# Design review of a nanobody against a Mut7-C RNAse domain-containing protein

The target is a Mut7-C RNAse domain-containing protein from Desulfatibacillum.

Target sequence: MDPLLAVDRSMGRLAKWLRLLGYDTVFDPGMGDREFLSLAEQGRILITRTRALFGKAGEARMVEIVDGDPKVQLAETVKRLGLRIDRSKAFGRCIRCNVPVEPIERERAANRVPDYVFETHQDFAHCPRCKRIYWRGSHQNKGLAMLESVI

Starting nanobody (numbered sequentially along the chain): QVQLVESGGGLAKPGGSLRLSCVATGTFSSRHIMGWYRQAPGKDRELVAEINSRGYPYYADSVKGRFTISRDDAKNAVYLQMSDLKSEDTAVYYCNIETMRAGRGYSEVDDYWGQGTRVTVSS

In silico complex, binder last:
């Protein structure tokens, strides 16, 4: 079973990438420390750059990420939590809405993606909330390739 | 800017027909999706039908076989022919234009909405 994650407000790019890898990741830049700590009561692993939060969430698992570089943050998070890149899960969750994306018929992706992407990809998904289109299963998916190069 | 004006709503009896029209004004990409959504009282807005600039239509299951969407690019218009109307089709119907903005590994959507036209189906 995949871990449930929460990322503190200082690491928005990390949160986006964890969602791209398919992990349920709570992130809200407007969330204060008390509310963030309370997410541990929902069984979430708290990922923070702030050492001062340690011990304030009881027995919650907390992971401290010190580095400010999002690529280093991702590599360290993946290592510390034993996360795996699973290409079948990649792009399976909306980076904006944190909800699972749904398959969309290829012809409906026409006019919703650049022509180059449409011509080189067969499988598309969309977010049922914000309607963003995601694609995967291609050597030309630069987003996934970048994430794989970091990890 | 893009503005959408719907017309053709009104009162219908079950089994009847209505034709909704929407005319867009302004300048927008030739690569856009035109569509119809509806919102019944107490429910979320839902997709009814859409049609892309290649003429490919898509219908919600609840209206397949009863509704037909079409577009006229010369007039910047989209139409919804509604046949075999049912009480559950009662809603405010909204015209929509969707345009794409490319992102890294995904595409974002910009939506434009009309003010809506009311369709009431009652016996």
């Amino acid at each position: 079973m995949d871990p449930l994650l929460a990322v503190d407000r200082s690491m928005g790019r990390l949160a986006k990438w964890l969602r791209l890898l398919g992990y349920d990741t709570v992130f809200d830049p407007g969330m204060g420390d008390r509310e963030f700590l309370s997410l541990a009561e929902q069984g979430r692993i708290l990922i923070t750059r702030t050492r001062a939060l340690f011990g304030k969430a009881g027995e919650a698992r907390m992971v401290e990420i010190v580095d400010g570089d999002p690529k280093v943050q991702l590599a360290e998070t993946v290592k510390r939590l034993g996360l795996r890149i699973d290409r079948s899960k990649a792009f399976g969750r909306c980076i904006r809405c944190n909800v699972p994306v749904e398959p969309i018929e290829r012809e409906r992706a026409a006019n919703r993606v650049p022509d180059y992407v449409f011509e080189t990809h067969q499988d598309f998904a969309h977010c049922p909330r914000c309607k963003r289109i995601y694609w995967r299963g291609s050597h030309q998916n630069k987003g996934l390739a970048m994430l794989e190069s970091v990890i | 800017q893009v503005q959408l004006v719907e017309s053709g709503g009104g009162l219908a009896k079950p089994g009847g027909s209505l034709r909704l029209s929407c005319v867009a004004t302004g300048t927008f990409s030739s690569r856009h999706i035109m569509g119809w959504y509806r919102q019944a009282p107490g429910k979320d807005r839902e997709l009814v039908a859409e049609i892309n600039s290649r003429g490919y239509p898509y219908y919600a299951d609840s209206v397949k076989g009863r509704f037909t969407i079409s577009r006229d690019d010369a007039k910047n218009a989209v139409y919804l022919q509604m046949s075999d109307l049912k009480s559950e089709d009662t809603a405010v119907y909204y015209c929509n234009i969707e345009t794409m903005r490319a992102g890294r590994g995904y595409s974002e959507v910009d939506d434009y909405w009309g003010q809506g036209t009311r369709v009431t189906v009652s016996s």

Every structure and binding outcome described here is a computational prediction, not a measurement.

1. The first mutant changes tyrosine 106 to arginine in CDR3, where the ring packs against the target's Ile95, Arg132 and Tyr134. The substitution is predicted to be severely damaging, and no reliable binding pose emerges. It probably sacrifices aromatic packing while putting a positive charge beside the target's Arg132. The starting design remains the template, the best design so far and the basis for the next mutant.

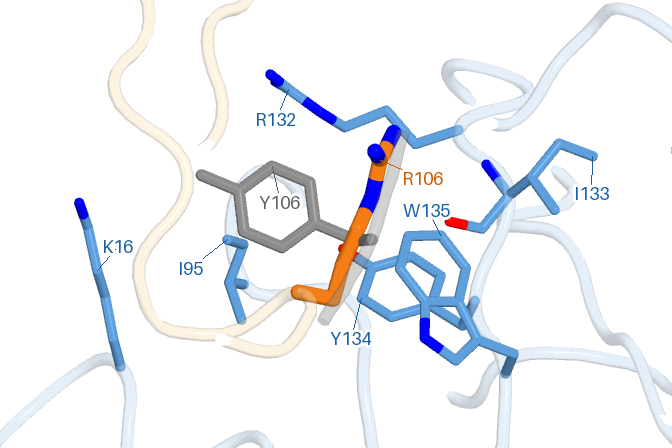
Tyrosine 106 to arginine near target Ile95, Arg132 and Tyr134, with the old side chain gray, the new one orange and target residues blue. In every panel, a dashed line is a polar contact in that particular model; the text counts only contacts that most of the models share.

2. Methionine 100 to isoleucine alters a CDR3 residue lying against the target's Arg112, Val113 and Pro114. This is predicted to be advantageous and becomes the template. Ile100 touches only Arg112, while the binder's Arg54 switches its salt bridge from target Glu107 to Asp115 and its Tyr58 gains a hydrogen bond to target Glu105. The local contacts do not explain the gain, though a branched, less flexible side chain may steady the loop.

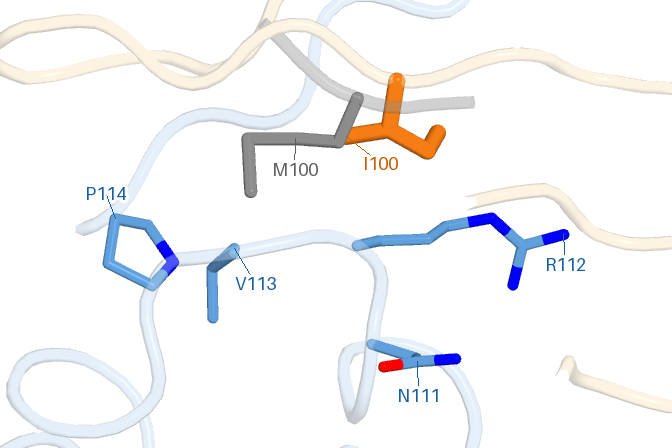
Methionine 100 to isoleucine beside target Arg112, Val113 and Pro114.

3. Serine 107 to tyrosine affects a CDR3 residue that hydrogen-bonds to the target's Arg112 backbone and pairs, backbone to backbone, with its Ile133. The prediction is a damaging one, so the template stands. Tyr107 keeps the pairing and packs against target Val113, Pro114, Val117, Ile133 and Trp135, but the Arg112 bond goes and the binder's Ala102 loses target Pro114. The ring may crowd the neighboring loop despite its added contacts.

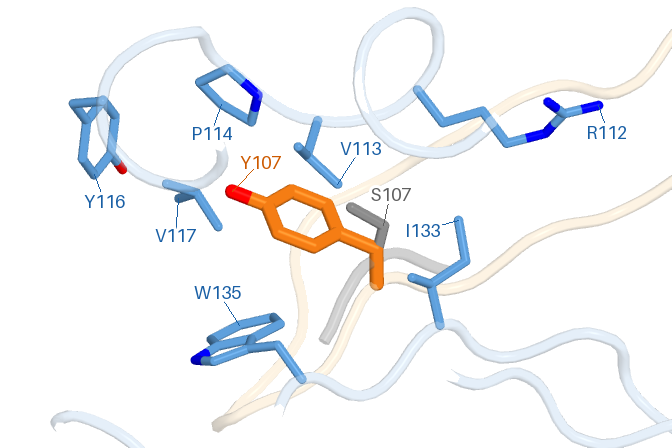
Serine 107 to tyrosine among target Val113, Pro114, Val117, Ile133 and Trp135.

4. Valine 109 to isoleucine enlarges a CDR3 side chain resting on the target's Lys131. It is predicted to be tolerated, with no clear gain, and is not adopted. Ile109 also reaches target Arg112 and Ile133, suggesting room for an extra carbon but little reward for it.

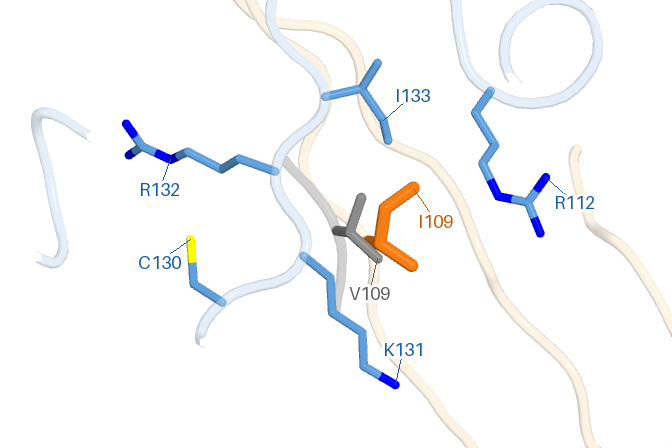
Valine 109 to isoleucine near target Arg112, Lys131 and Ile133.

5. This mutant pairs arginine 54 to histidine in CDR2 with glutamate 98 to tyrosine in CDR3. Arg54 forms a salt bridge with the target's Asp115, and Glu98 with its Arg112 and Lys131. Together the substitutions are predicted to be very damaging, leaving no dependable pose, and both are dropped. Lost charge pairing is a likely cause, but the blame cannot be divided.

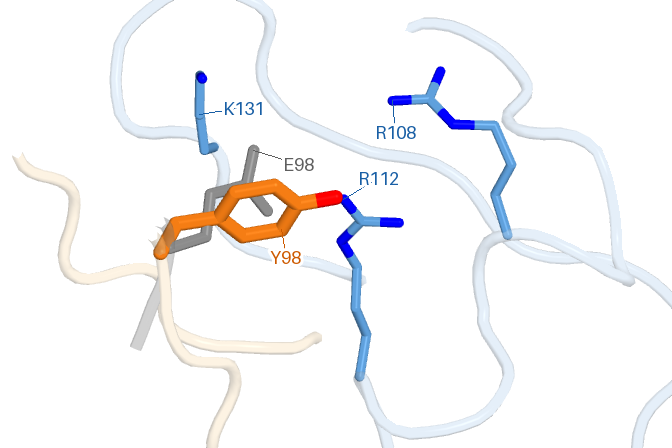
Glutamate 98 to tyrosine near target Arg108, Arg112 and Lys131, with the mutant laid onto the template's pose.

6. Alanine 102 to valine accompanies glutamate 108 to aspartate, both in CDR3. Ala102 touches the target's Pro114, and Glu108 forms salt bridges with its Arg96 and Arg132. The pair is predicted to be advantageous, and both enter the template. Val102 extends its packing to target Val113, Asp108 keeps the salt bridges, and the binder's Gly105 gains a backbone hydrogen bond with target Trp135. Fuller hydrophobic packing or a shorter, less mobile acid could each contribute.

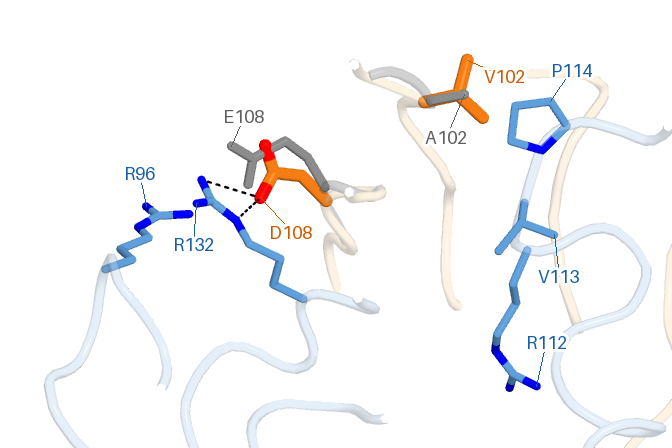
Alanine 102 to valine and glutamate 108 to aspartate, with target Arg96, Val113, Pro114 and Arg132.

7. Histidine 32 to valine in CDR1 is combined with serine 107 to tyrosine. His32 only grazes the target's Asn111, while Ser107 bonds to the backbone of its Arg112 and Ile133. The combination is predicted to be heavily damaging, yields no credible pose and is discarded. Tyr107 is already unfavorable alone in mutant 3, so the share due to Val32 is unclear.

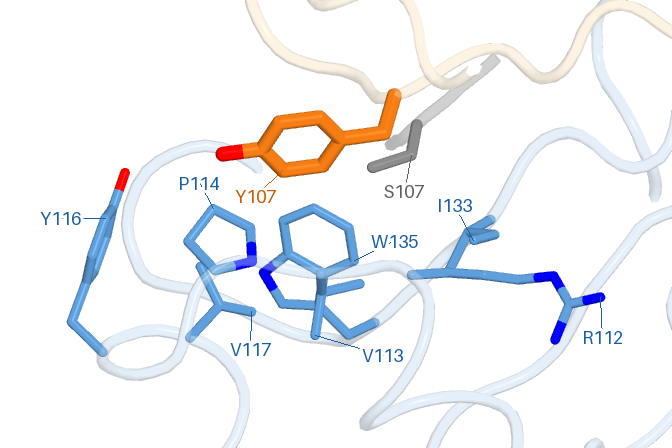
Serine 107 to tyrosine beside target Arg112, Pro114, Ile133 and Trp135.

8. The substitutions here are isoleucine 33 to glutamine in CDR1, plus glycine 105 to asparagine and aspartate 108 to alanine in CDR3. Ile33 packs on the target's Arg112, Gly105 pairs with its Trp135 backbone, and Asp108 bridges its Arg96 and Arg132. A strongly damaging effect is predicted, and none is kept. Gln33 still meets Arg112, but Asn105 loses the backbone bond and Ala108 cannot form salt bridges. Either loss could loosen CDR3 from the target's strand.

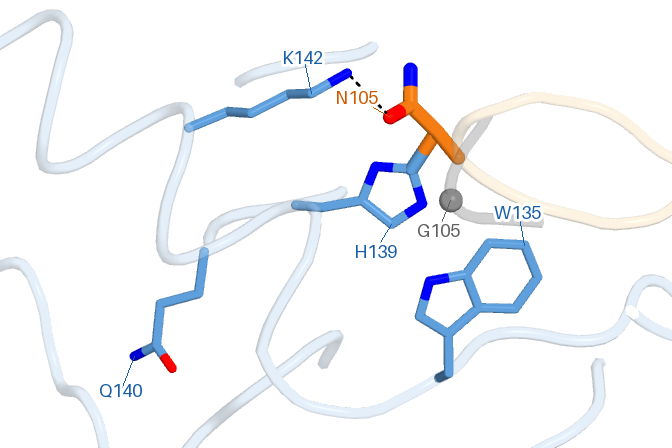
Glycine 105 to asparagine near target Trp135, His139 and Gln140.

9. Arginine 31 to isoleucine replaces a CDR1 residue that lies against the target's Asn111 and hydrogen-bonds to its Val113 backbone. Even alone, this is predicted to be highly damaging, and Arg31 stays. Ile31 makes no lasting contact with the target. A short, nonpolar side chain probably lacks the reach and polarity needed near the target's Asp115.

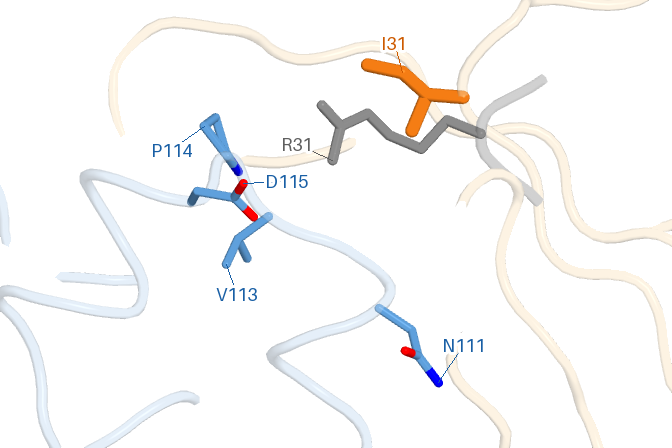
Arginine 31 to isoleucine near target Asn111, Val113, Pro114 and Asp115.

10. In CDR2, asparagine 52 to glutamate joins tyrosine 58 to valine. Asn52 contacts the target's Asn111, while Tyr58 hydrogen-bonds to its Glu105 and packs along Glu105, Glu107 and Arg108. The mutant is predicted to be very damaging and is set aside. The pose shifts, with Glu52 still on Asn111 and Val58 only brushing the target. Losing the ring and hydroxyl may be responsible, as may adding an acid near target Glu107.

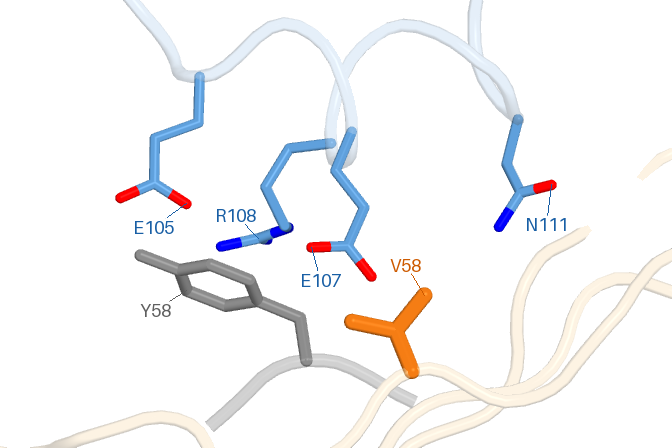
Tyrosine 58 to valine beside target Glu105, Glu107, Arg108 and Asn111.

11. Glutamate 50 to leucine in CDR2 comes with glycine 103 to tyrosine and aspartate 108 to threonine in CDR3. Glu50 forms salt bridges with the target's Arg108 and Arg112, Asp108 does so with its Arg96 and Arg132, and Gly103 skims its Trp135. The set is predicted to be severely damaging, with no trustworthy pose, and the template is unchanged. Removing acids that face arginines is a plausible cause, though bulk at position 103 may also matter.

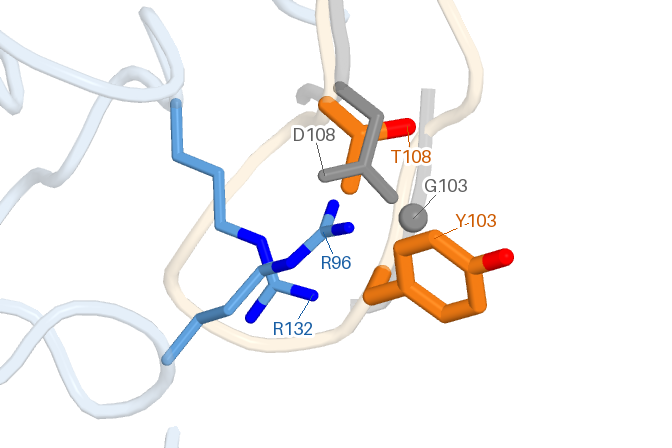
Aspartate 108 to threonine and glycine 103 to tyrosine, with target Arg96 and Arg132.

12. Glycine 103 to proline is tried with tyrosine 106 to phenylalanine. Gly103 lightly contacts the target's Trp135, and Tyr106 packs on its Arg132 and Tyr134. Predicted to be strongly damaging, the pair is not retained. The pose moves, Pro103 has no stable contact, Phe106 keeps only Arg132, and the binder's Gly105 loses its bond to Trp135. Proline may distort the loop, but the missing hydroxyl cannot be excluded as a cause.

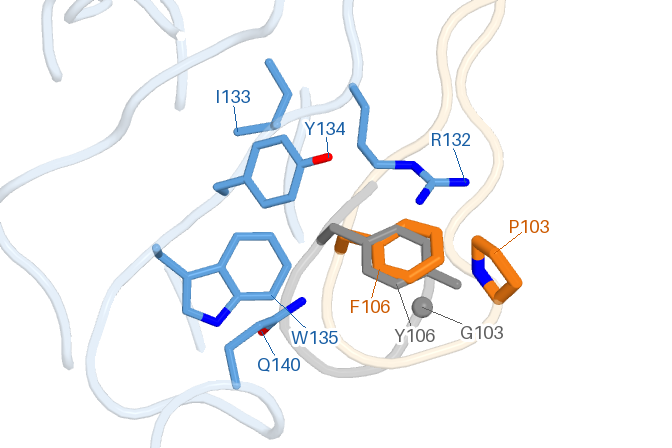
Glycine 103 to proline and tyrosine 106 to phenylalanine near target Arg132, Tyr134 and Trp135.

13. Serine 107 to alanine removes the hydroxyl from the residue that bonds to the target's Arg112 and Ile133 backbone. The change is predicted to be tolerated, performing about as well as the template, which keeps its serine. Ala107 loses the Arg112 bond but preserves the Ile133 pairing and packs against target Ile133 and Trp135. Small size therefore seems more important here than the hydroxyl.

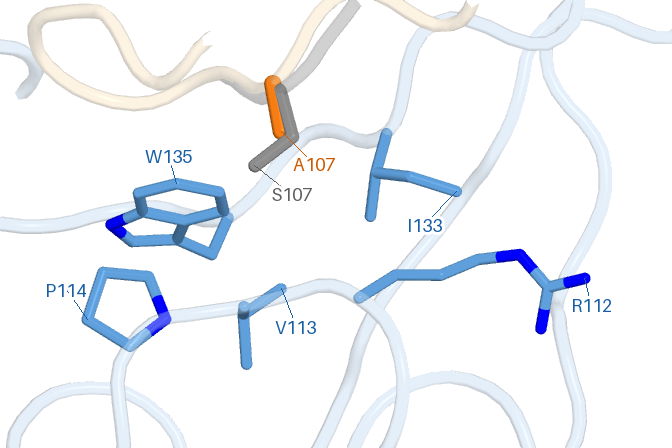
Serine 107 to alanine beside target Arg112, Ile133 and Trp135.

14. This mutant makes isoleucine 33 to glutamate, glutamate 98 to glycine and, in CDR3, aspartate 111 to tryptophan. Ile33 packs on the target's Arg112, Glu98 forms a salt bridge with it, and Asp111 has only slight contact with target Lys131. The result is predicted to be damaging and is not carried forward. Glu33 gains a salt bridge to Arg112 and Trp111 packs on Lys131, but Gly98 loses contact and the binder's Glu50 trades Arg112 for Lys131. The relocated acid may only partly replace the original arrangement.

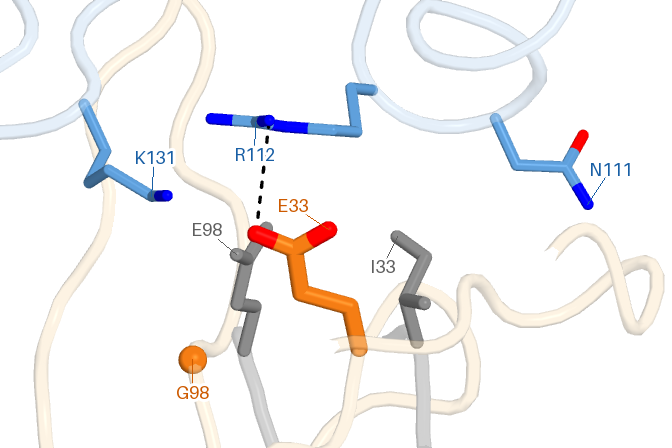
Isoleucine 33 to glutamate and glutamate 98 to glycine near target Asn111, Arg112 and Lys131.

15. Tyrosine 58 to glutamate is paired with aspartate 108 to glycine. Tyr58 lies along the target's Glu105, Glu107 and Arg108, and Asp108 bridges its Arg96 and Arg132. The predicted effect is again very damaging: no convincing pose is found, and both are dropped. Glu58 may repel the target's glutamates while Gly108 gives up the salt bridges, though their effects are not separated.

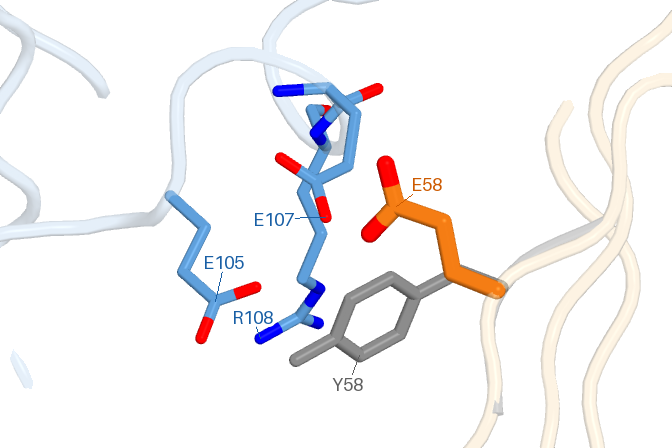
Tyrosine 58 to glutamate near target Glu105, Glu107 and Arg108, with the mutant laid onto the template's pose.

16. Tyrosine 56 to arginine in CDR2 is combined with serine 107 to alanine and valine 109 to isoleucine. In the template, Tyr56 has no persistent contact, Ser107 bonds to the target's Arg112 and Ile133 backbone, and Val109 rests on its Lys131. The combination is predicted to be advantageous and is adopted. Arg56 sits loosely by target Glu107, Ala110 and Asn111, Ala107 keeps the Ile133 pairing and packs on Trp135, and Ile109 adds Arg112. Since Ala107 and Ile109 are each neutral alone, the gain may come from their combination or from Arg56 approaching the acidic Glu107.

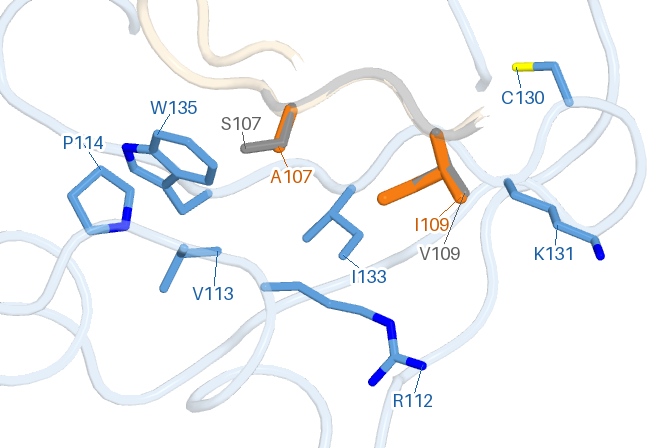
Serine 107 to alanine and valine 109 to isoleucine among target Arg112, Lys131, Ile133 and Trp135.

Mutant 16 is the best design overall, with predicted binding far better than the start and a confidently modelled interface. It carries Arg56, Ile100, Val102, Ala107, Asp108 and Ile109.

Final nanobody: QVQLVESGGGLAKPGGSLRLSCVATGTFSSRHIMGWYRQAPGKDRELVAEINSRGRPYYADSVKGRFTISRDDAKNAVYLQMSDLKSEDTAVYYCNIETIRVGRGYADIDDYWGQGTRVTVSS

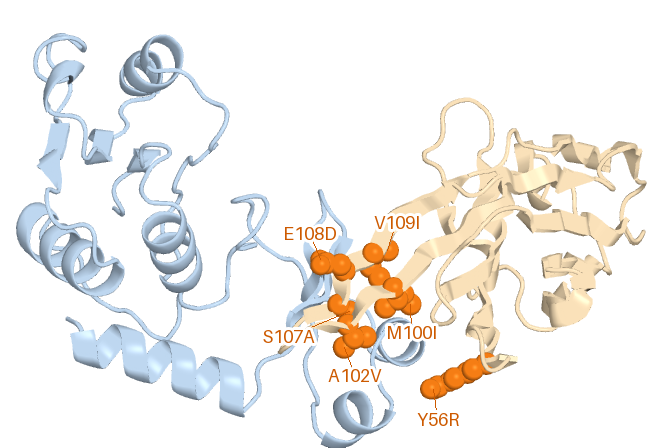
The final complex, with the target pale blue, the binder pale orange and side chains that differ from the start as orange spheres.

The predictions favor a binder whose CDR3 runs along the target's Lys131 to Trp135 strand, with backbone bonds from Gly105 to target Trp135 and from position 107 to target Ile133. They favor a small residue at binder position 107, tyrosine at 106, and compact hydrophobic side chains at 100, 102 and 109. Binder acids meet the target's basic residues: Glu50 faces Arg108 and Arg112, Glu98 faces Arg112, Asp108 faces Arg96 and Arg132, and Asp111 faces Lys131. Elsewhere the models favor keeping the binder's Tyr58 on target Glu105, Arg54 on target Asp115, and Arg31, although its contacts vary between designs.

The clearest substitutions to avoid, each predicted to be damaging alone, are arginine at binder position 106, tyrosine at 107 and isoleucine at 31. Removing the binder's acids or replacing Gly103, Gly105 or Tyr58 also looks risky, but that evidence comes only from combined substitutions.